The starting design is a nanobody modelled against a luciferase family protein from Actinomycetes.

Target: MSDDHGDVLWEAFVIALLAVGPVAERRSRYGDKPALFTASREIAHMEAPGVIDLRITRAGWRQVQEHFSGDPAVRRDPSRRDWIELHVSSSADLDRLGGLLAAALAANS

Starting design: QVQLQESGGGLVQAGGSLRLSCAASGSTFNIKVMGWYRQAPGKQRELVAHSVSDGRTRYADSVKGRFTISRDNAKNTVYLQMNSLKPEDTAVYYCNAHKFSSPIRLEQYWGQGTQVTVSS

Predicted complex (target, then binder):
Amino acid sequence: MSDDHGDVLWEAFVIALLAVGPVAERRSRYGDKPALFTASREIAHMEAPGVIDLRITRAGWRQVQEHFSGDPAVRRDPSRRDWIELHVSSSADLDRLGGLLAAALAANS
Amino acid sequence: QVQLQESGGGLVQAGGSLRLSCAASGSTFNIKVMGWYRQAPGKQRELVAHSVSDGRTRYADSVKGRFTISRDNAKNTVYLQMNSLKPEDTAVYYCNAHKFSSPIRLEQYWGQGTQVTVSS
């Protein structure tokens, strides 16, 4: 309710991930924020409107970095090893990132 | 490469019911998510409900308990049963589908929309 645009973007992200594979929405282990889980692992949460942390793992990132390292929506801090930060402004960003989302789900299955 | 065809919209009195249908045709293999959005005049398009091919469903809070989404995967068709309709449900309802168009790209498909008008 406090940011309808951020809620719309999170919903778009959830739908994009559901197109890839099974995830469940729960509250994050890292605070009072929406998150997505595989069977036993949190793989994504929204830090701020349109800012989503995604657990890609180092190995998963290595598989896809040639396609995604230059994407303006993708922010990687090497010190965070397993996580990347997505800066999403529209559902079109999520469509473009489909392979990245698939790699993240595969890495956390 | 996917065409979505909606049906079932119309005019209904408050408290009434309607059932929307959306059939997907074309390259329908691997459609993963199908669902319904709506847009009232002057408002942003909003999610109403979606159904994942594995059977899971989600609803907007404003329609929970009144609307039910169901899916026939064999026919690539999604349905929206709308009960206890209110004037605020008046909108154009759009069918949406998601699939991978390539190994690295998702793609969305949209229907043309069907008008639902709820009179008091």

Numbering is sequential along each chain, without an antibody scheme. Every structure and outcome here is a computed prediction, with no lab measurement behind it.

The binder's CDR1 and CDR2 sit against the target helix carrying Ile15, Leu18 and Ala19, and reach beyond it to Val23 and Glu25. CDR3 spans that helix and another, around target Asp95 and Gly98. Each design edits the reference, meaning the best design so far.

Q: What happens to predicted binding when the binder carries V33H and L106G?

A: It probably deteriorates sharply, and no reliable pose emerges. In the reference, binder Val33 rests on target Leu18 and Ala19, and binder Leu106 on target Ala16, Asp95 and Gly98. Histidine brings polarity to a nonpolar patch and glycine removes a side chain, so either could be responsible.

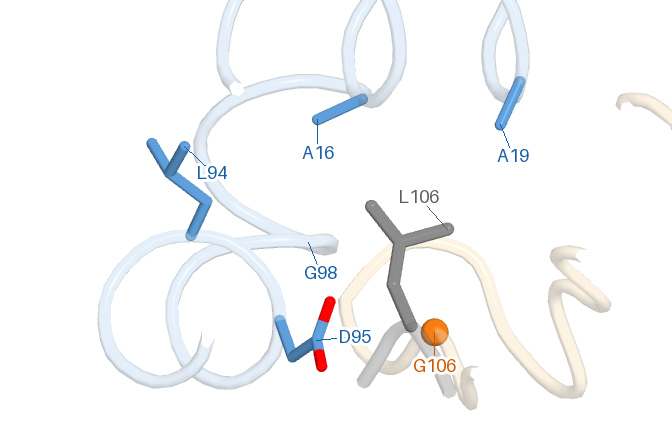
L106G, overlaid on the earlier pose near target Ala16, Asp95 and Gly98, with the old side chain gray, the new orange and the target blue. In every panel, a dashed line is a polar contact in that particular model; some don't hold up in repeat predictions, and the text doesn't count them.

Q: Is predicted binding gained or reduced with K99R and I104L?

A: Gained, and this becomes the reference. Binder Leu104 keeps isoleucine's backbone hydrogen bond to target Gly99 and now reaches target His67 and Phe68, while binder His50 picks up target Leu18. Neither lysine nor arginine at 99 makes steady contact. Leucine's reach toward the rings is a plausible explanation, though untested alone.

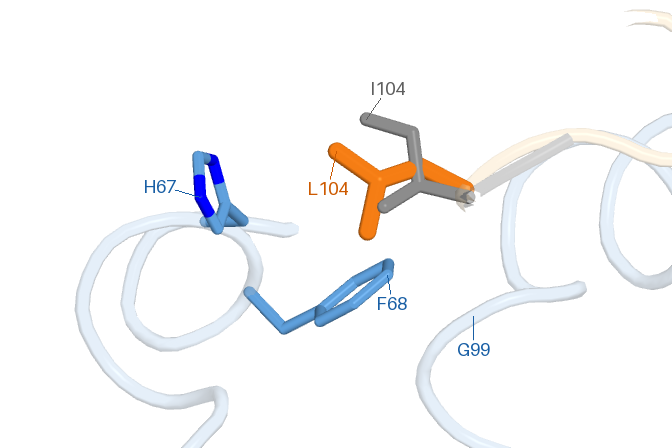
I104L beside target His67, Phe68 and Gly99.

Q: My colleague expects R105Y with L106A to bind more poorly than the reference. Do the predictions agree?

A: Yes, by a wide margin, with no dependable pose. Binder Arg105 only grazes target Asp95, Arg96 and Gly99, whereas Leu106 lodges between the helices. Alanine probably leaves that space underfilled, although the tyrosine may contribute.

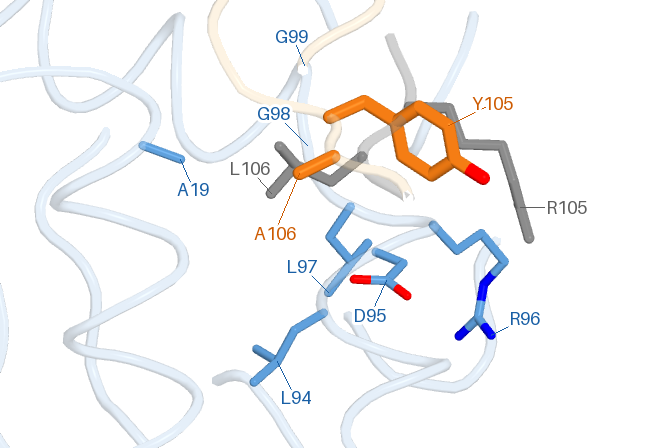
L106A and R105Y, overlaid on the earlier pose near target Asp95, Arg96 and Gly98.

Q: Is L106T predicted to bind better, worse or the same?

A: Much worse, and the model cannot settle on a placement. This lone edit shows that binder position 106 matters. Threonine is shorter and more polar than leucine, and likely a poor filler against target Ala16 and Gly98.

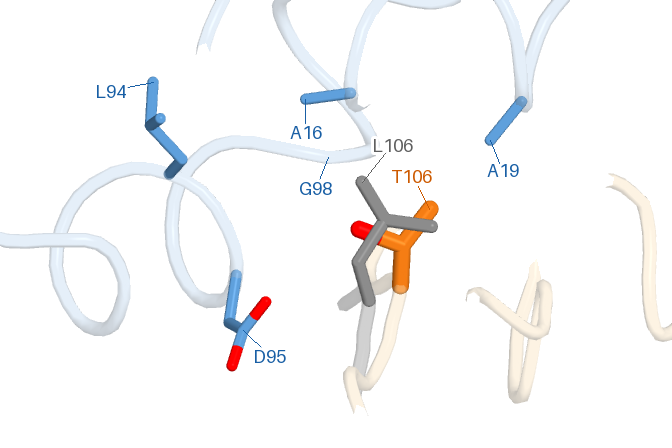
L106T near target Ala16, Asp95 and Gly98.

Q: H50Y, V52I and R58W: keep or toss, binding-wise?

A: Toss; predicted binding worsens greatly. Binder Tyr50 still meets target Ile15 and Leu18, and Ile52 still meets Leu18. Trp58, however, gives up arginine's salt bridge to target Glu25 and finds no steady partner, making the lost charge pair the leading suspect.

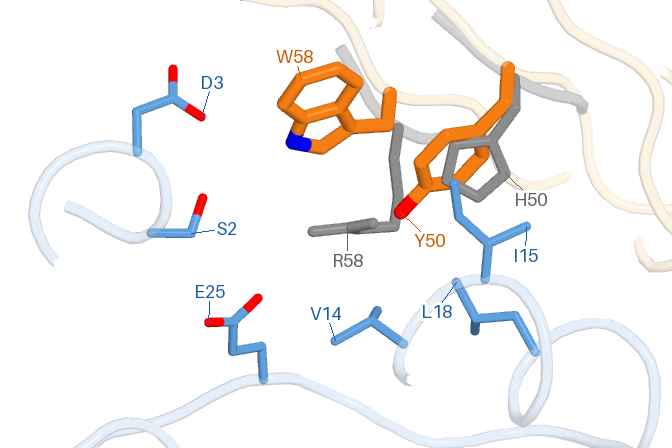
H50Y and R58W near target Ile15, Leu18 and Glu25.

Q: What happens to modelled binding with V33F and R58T?

A: It probably falls steeply, with no trustworthy pose. Threonine cannot supply binder Arg58's salt bridge to target Glu25, and phenylalanine may be too bulky where valine meets target Leu18 and Ala19.

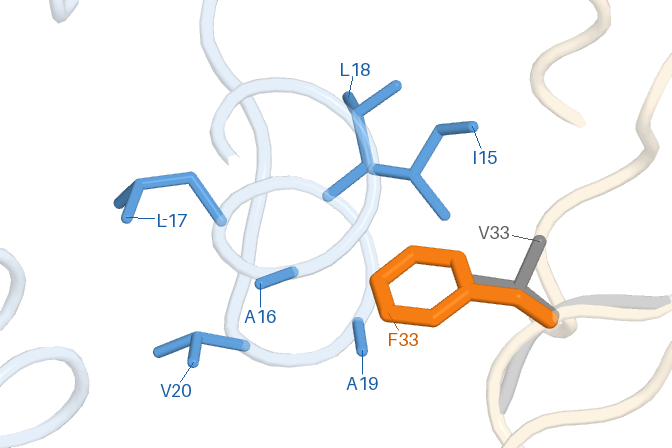
V33F, overlaid on the earlier pose near target Leu18 and Ala19.

Q: Is predicted binding gained or reduced with R56W, R58V and F100L?

A: Greatly reduced, and the placement becomes uncertain. The edits remove binder Arg56, which hydrogen-bonds to the target Val23 backbone, Arg58, which pairs with target Glu25, and the Phe100 ring on target Val20 and Gly98. Blame cannot be divided, but losing Arg58 again accompanies a large drop.

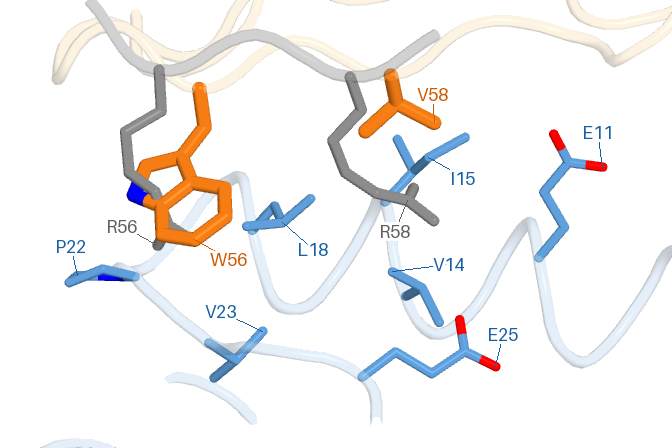
R56W and R58V near target Pro22, Val23 and Glu25.

Q: My colleague expects K32V with H50M to bind more strongly than the reference. Do the predictions agree?

A: No, they favor the reference by far. Binder Val32 still touches target Ala19, but Met50 keeps only Leu18, losing Ile15. Binder His98 also loses Ile15, Arg56 its hydrogen bond, and Phe100 target Gly98. Although binder Arg58 gains a salt bridge to target Glu11 and Leu106 reaches Ala19, the scattered losses suggest a disturbed fit.

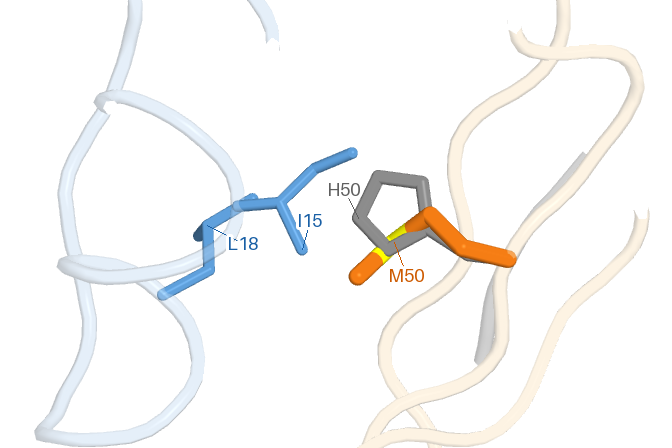
H50M beside target Ile15 and Leu18.

Q: Is K32R predicted to bind better, worse or the same?

A: Better, so it joins the reference. Lysine only lies against target Ala19; arginine also touches Gly21 and hydrogen-bonds to the Leu18 backbone. Its guanidinium group plausibly suits the exposed carbonyls at this helix end. Binder His98 gains target Ala19 and Phe100 gains Gly99 and Ala102, while binder His50 lets go of Leu18 and Arg56 of Pro22.

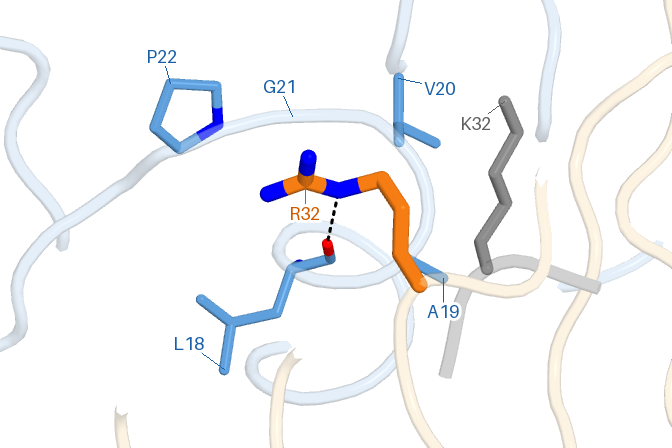
K32R beside target Leu18, Ala19 and Gly21.

Q: R32L and L106I: keep or toss, binding-wise?

A: Toss; predicted binding worsens sharply, without a credible pose. Leucine's side chain cannot make binder Arg32's hydrogen bond to target Leu18. Isoleucine keeps position 106 nonpolar but changes its branching against target Ala16 and Gly98. This design cannot separate the effects.

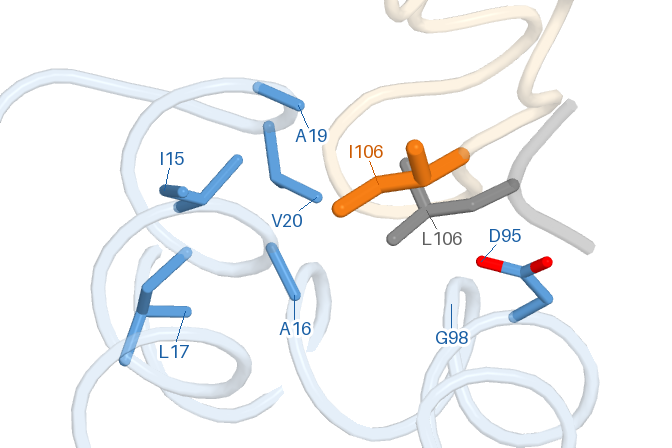
L106I, overlaid on the earlier pose near target Ala16, Val20 and Gly98.

Q: What happens to modelled binding with R32E, V52I and L106I?

A: It probably deteriorates severely, and no firm pose appears. Glutamate at binder position 32 would face the target Leu18 carbonyl with a negative charge and no hydrogen to donate. The isoleucines are milder changes, one enlarging the residue on target Leu18.

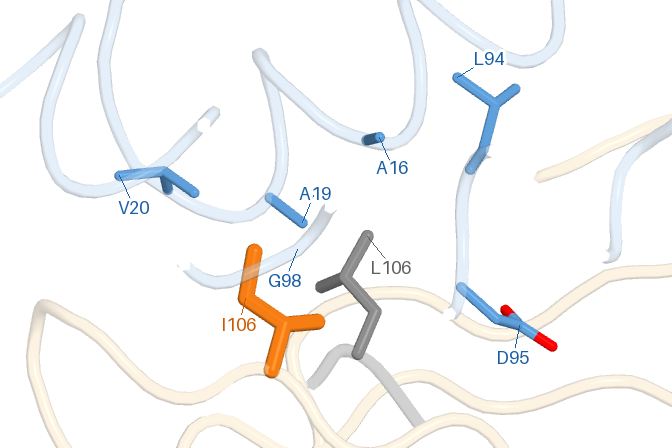
L106I near target Ala16, Val20 and Asp95.

Q: Is predicted binding gained or reduced with Q108S?

A: Greatly reduced. Binder Ser108 retains the hydrogen bond to target Asp95 but loses glutamine's packing against it. Farther away, binder Arg32 trades its Leu18 bond for one to the target Val20 backbone and leaves Gly21, and Phe100 leaves Gly99. The shorter side chain may let the binder shift.

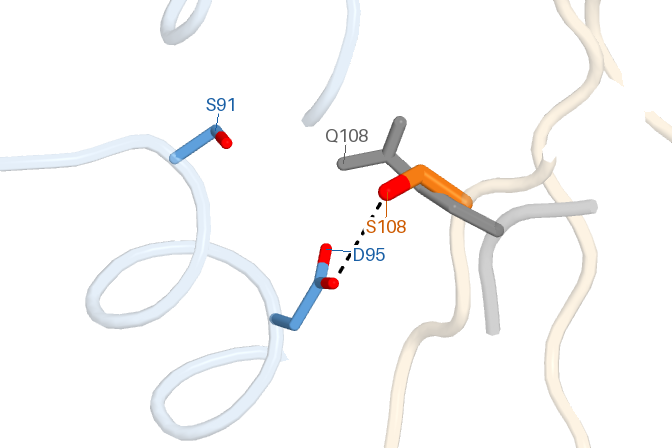
Q108S beside target Ser91 and Asp95.

Q: My colleague expects V33S, R105A and Q108A together to bind more poorly than the reference. Do the predictions agree?

A: Yes, plainly so. Binder Ser33 loses target Leu18 and only brushes Ala19, Ala105 leaves Arg96, and Ala108 loses the hydrogen bond to Asp95. Binder Arg32 moves its bond to target Ala19, and new contacts with target His5 and Glu11 apparently fail to compensate. The contacts do not explain why this costs less than Q108S alone.

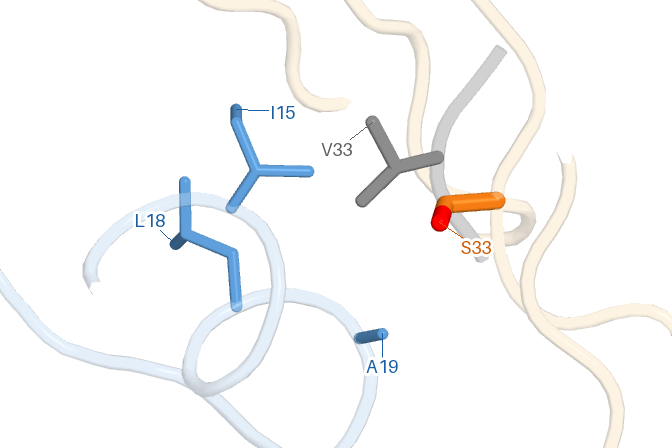
V33S near target Ile15, Leu18 and Ala19.

Q: Is the design with R32M, L104F and L106I predicted to bind better, worse or the same?

A: Far worse, with its position unresolved. Methionine lacks binder Arg32's hydrogen-bond donors, and phenylalanine may crowd target His67 and Phe68 where leucine fits. Every design with L106I so far also removes Arg32, so isoleucine's own effect remains unknown.

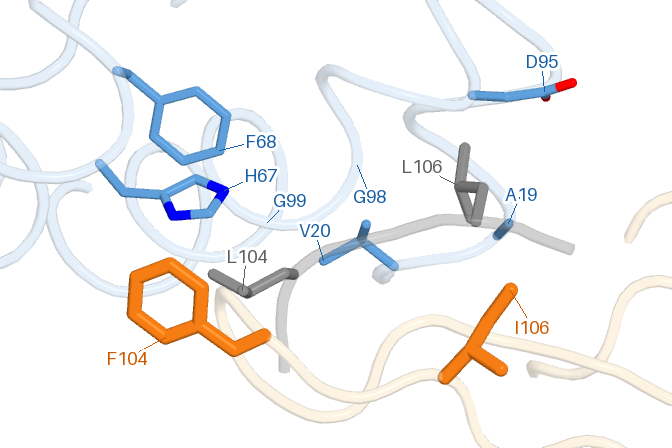
L104F and L106I near target Val20, His67, Phe68 and Gly98.

Q: H98Y, F100Y and L104S: keep or toss, binding-wise?

A: Toss; predicted binding drops heavily, leaving no convincing pose. Serine is probably too small to reach target His67 and Phe68. Binder Tyr100 adds a hydroxyl near nonpolar target Val20 and Ala102, and Tyr98 enlarges the ring on Ile15 and Ala19. No single edit can be blamed.

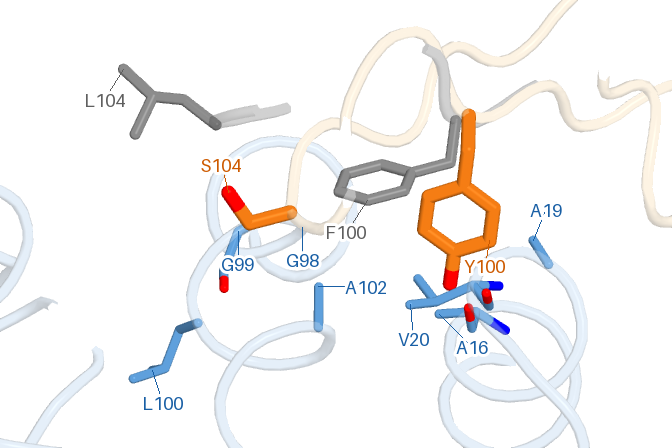
F100Y and L104S, overlaid on the earlier pose near target Val20, Gly99 and Ala102.

Q: What happens to modelled binding with R56M, H98Y and L106I?

A: It probably improves, and all three edits enter the reference. Binder Met56 exchanges the hydrogen bond to target Val23 for packing on Leu18. Tyr98 keeps target Ile15 and Ala19, and Ile106 adds Val20 to leucine's contacts, though Phe100 loses Gly99. Fuller nonpolar coverage may explain the shared gain. H98Y and L106I are tolerated here, pointing suspicion at their companion edits in earlier designs.

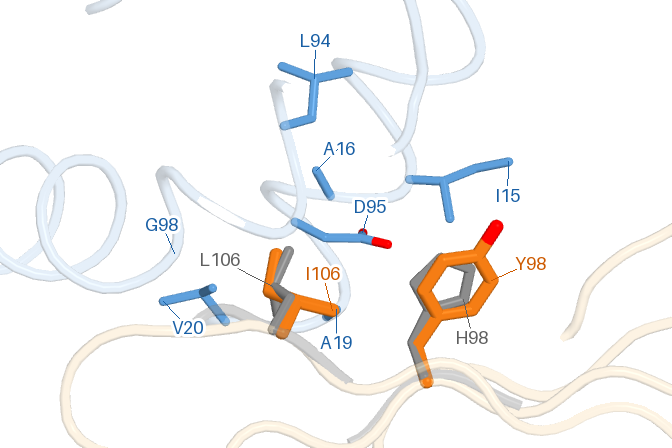
L106I and H98Y beside target Ile15, Ala19, Val20 and Asp95.

Q: Is predicted binding gained or reduced with V33F and Q108K?

A: Sharply reduced, with no reliable placement. Binder Gln108 hydrogen-bonds to target Ser91 and Asp95; lysine might pair with the aspartate but cannot copy the amide's geometry. Phenylalanine may again crowd target Leu18 and Ala19.

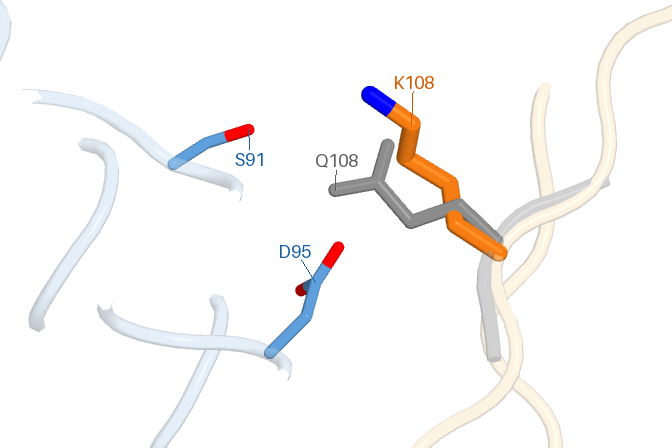
Q108K, overlaid on the earlier pose near target Ser91 and Asp95.

Q: My colleague expects R32S, P103Y and I106E together to bind more strongly than the reference. Do the predictions agree?

A: No, binding looks far weaker and the pose is indeterminate. Serine lacks binder Arg32's reach, and glutamate would bury a charge near target Val20 and the like-charged Asp95. Binder Pro103 only skims target Gly99, but replacing it could reshape the loop.

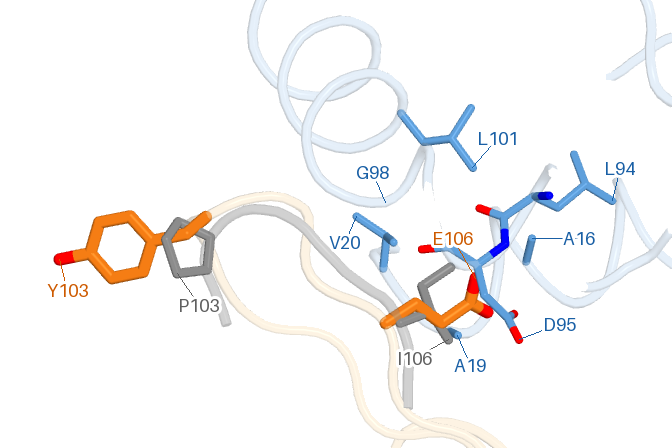
I106E and P103Y, overlaid on the earlier pose near target Val20, Asp95 and Gly98.

Q: Is the design with Y98F and I106F predicted to bind better, worse or the same?

A: Much worse. Binder Phe98 keeps target Ile15 and Ala19. Phe106 reaches target Ala19 and Leu101 but loses Asp95, including the backbone hydrogen bond, and binder Gln108 also parts from Asp95. The larger ring may pry CDR3 away, though the missing hydroxyl at 98 could matter too.

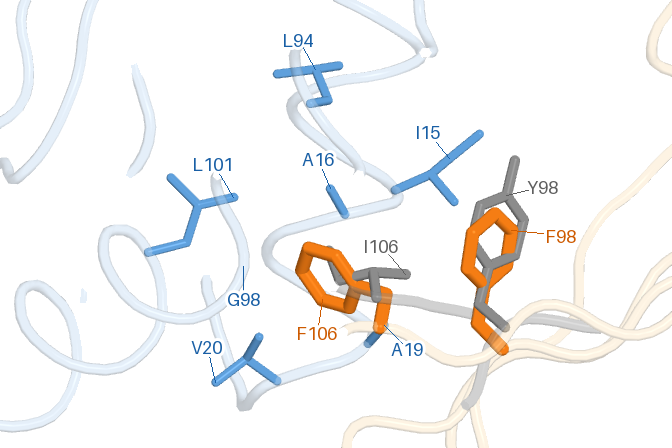
I106F and Y98F near target Ile15, Ala19, Val20 and Leu101.

The best design overall carries K32R, R56M, H98Y, K99R, I104L and L106I. It has a confidently modelled interface and is predicted to bind far better than the start.

Final design: QVQLQESGGGLVQAGGSLRLSCAASGSTFNIRVMGWYRQAPGKQRELVAHSVSDGMTRYADSVKGRFTISRDNAKNTVYLQMNSLKPEDTAVYYCNAYRFSSPLRIEQYWGQGTQVTVSS

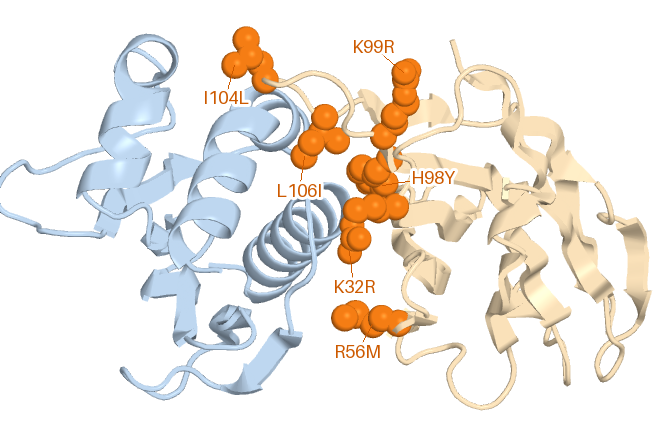
The whole final complex, with the target pale blue, the binder pale orange and the side chains that differ from the start as orange spheres.

For this target, the predictions favor well-fitted nonpolar side chains edged by polar anchors. Binder position 106 calls for leucine or isoleucine between the helices, preserving the backbone bond to target Asp95. Leu104 suits target His67 and Phe68, and Phe100 covers Val20, Gly98 and Ala102. Binder Val33, His50, Val52, Met56 and Tyr98 together cover target Ile15, Leu18 and Ala19.

The favored anchors are binder Arg32 for the target Leu18 backbone, Arg58 for Glu25, and Gln108 for Ser91 and Asp95. The predictions argue against replacing these, against small, polar or aromatic residues at 106, and against bulky rings at 33. Single edits support Arg32, Gln108 and avoiding threonine at 106; the other preferences are inferred from contacts and combined edits.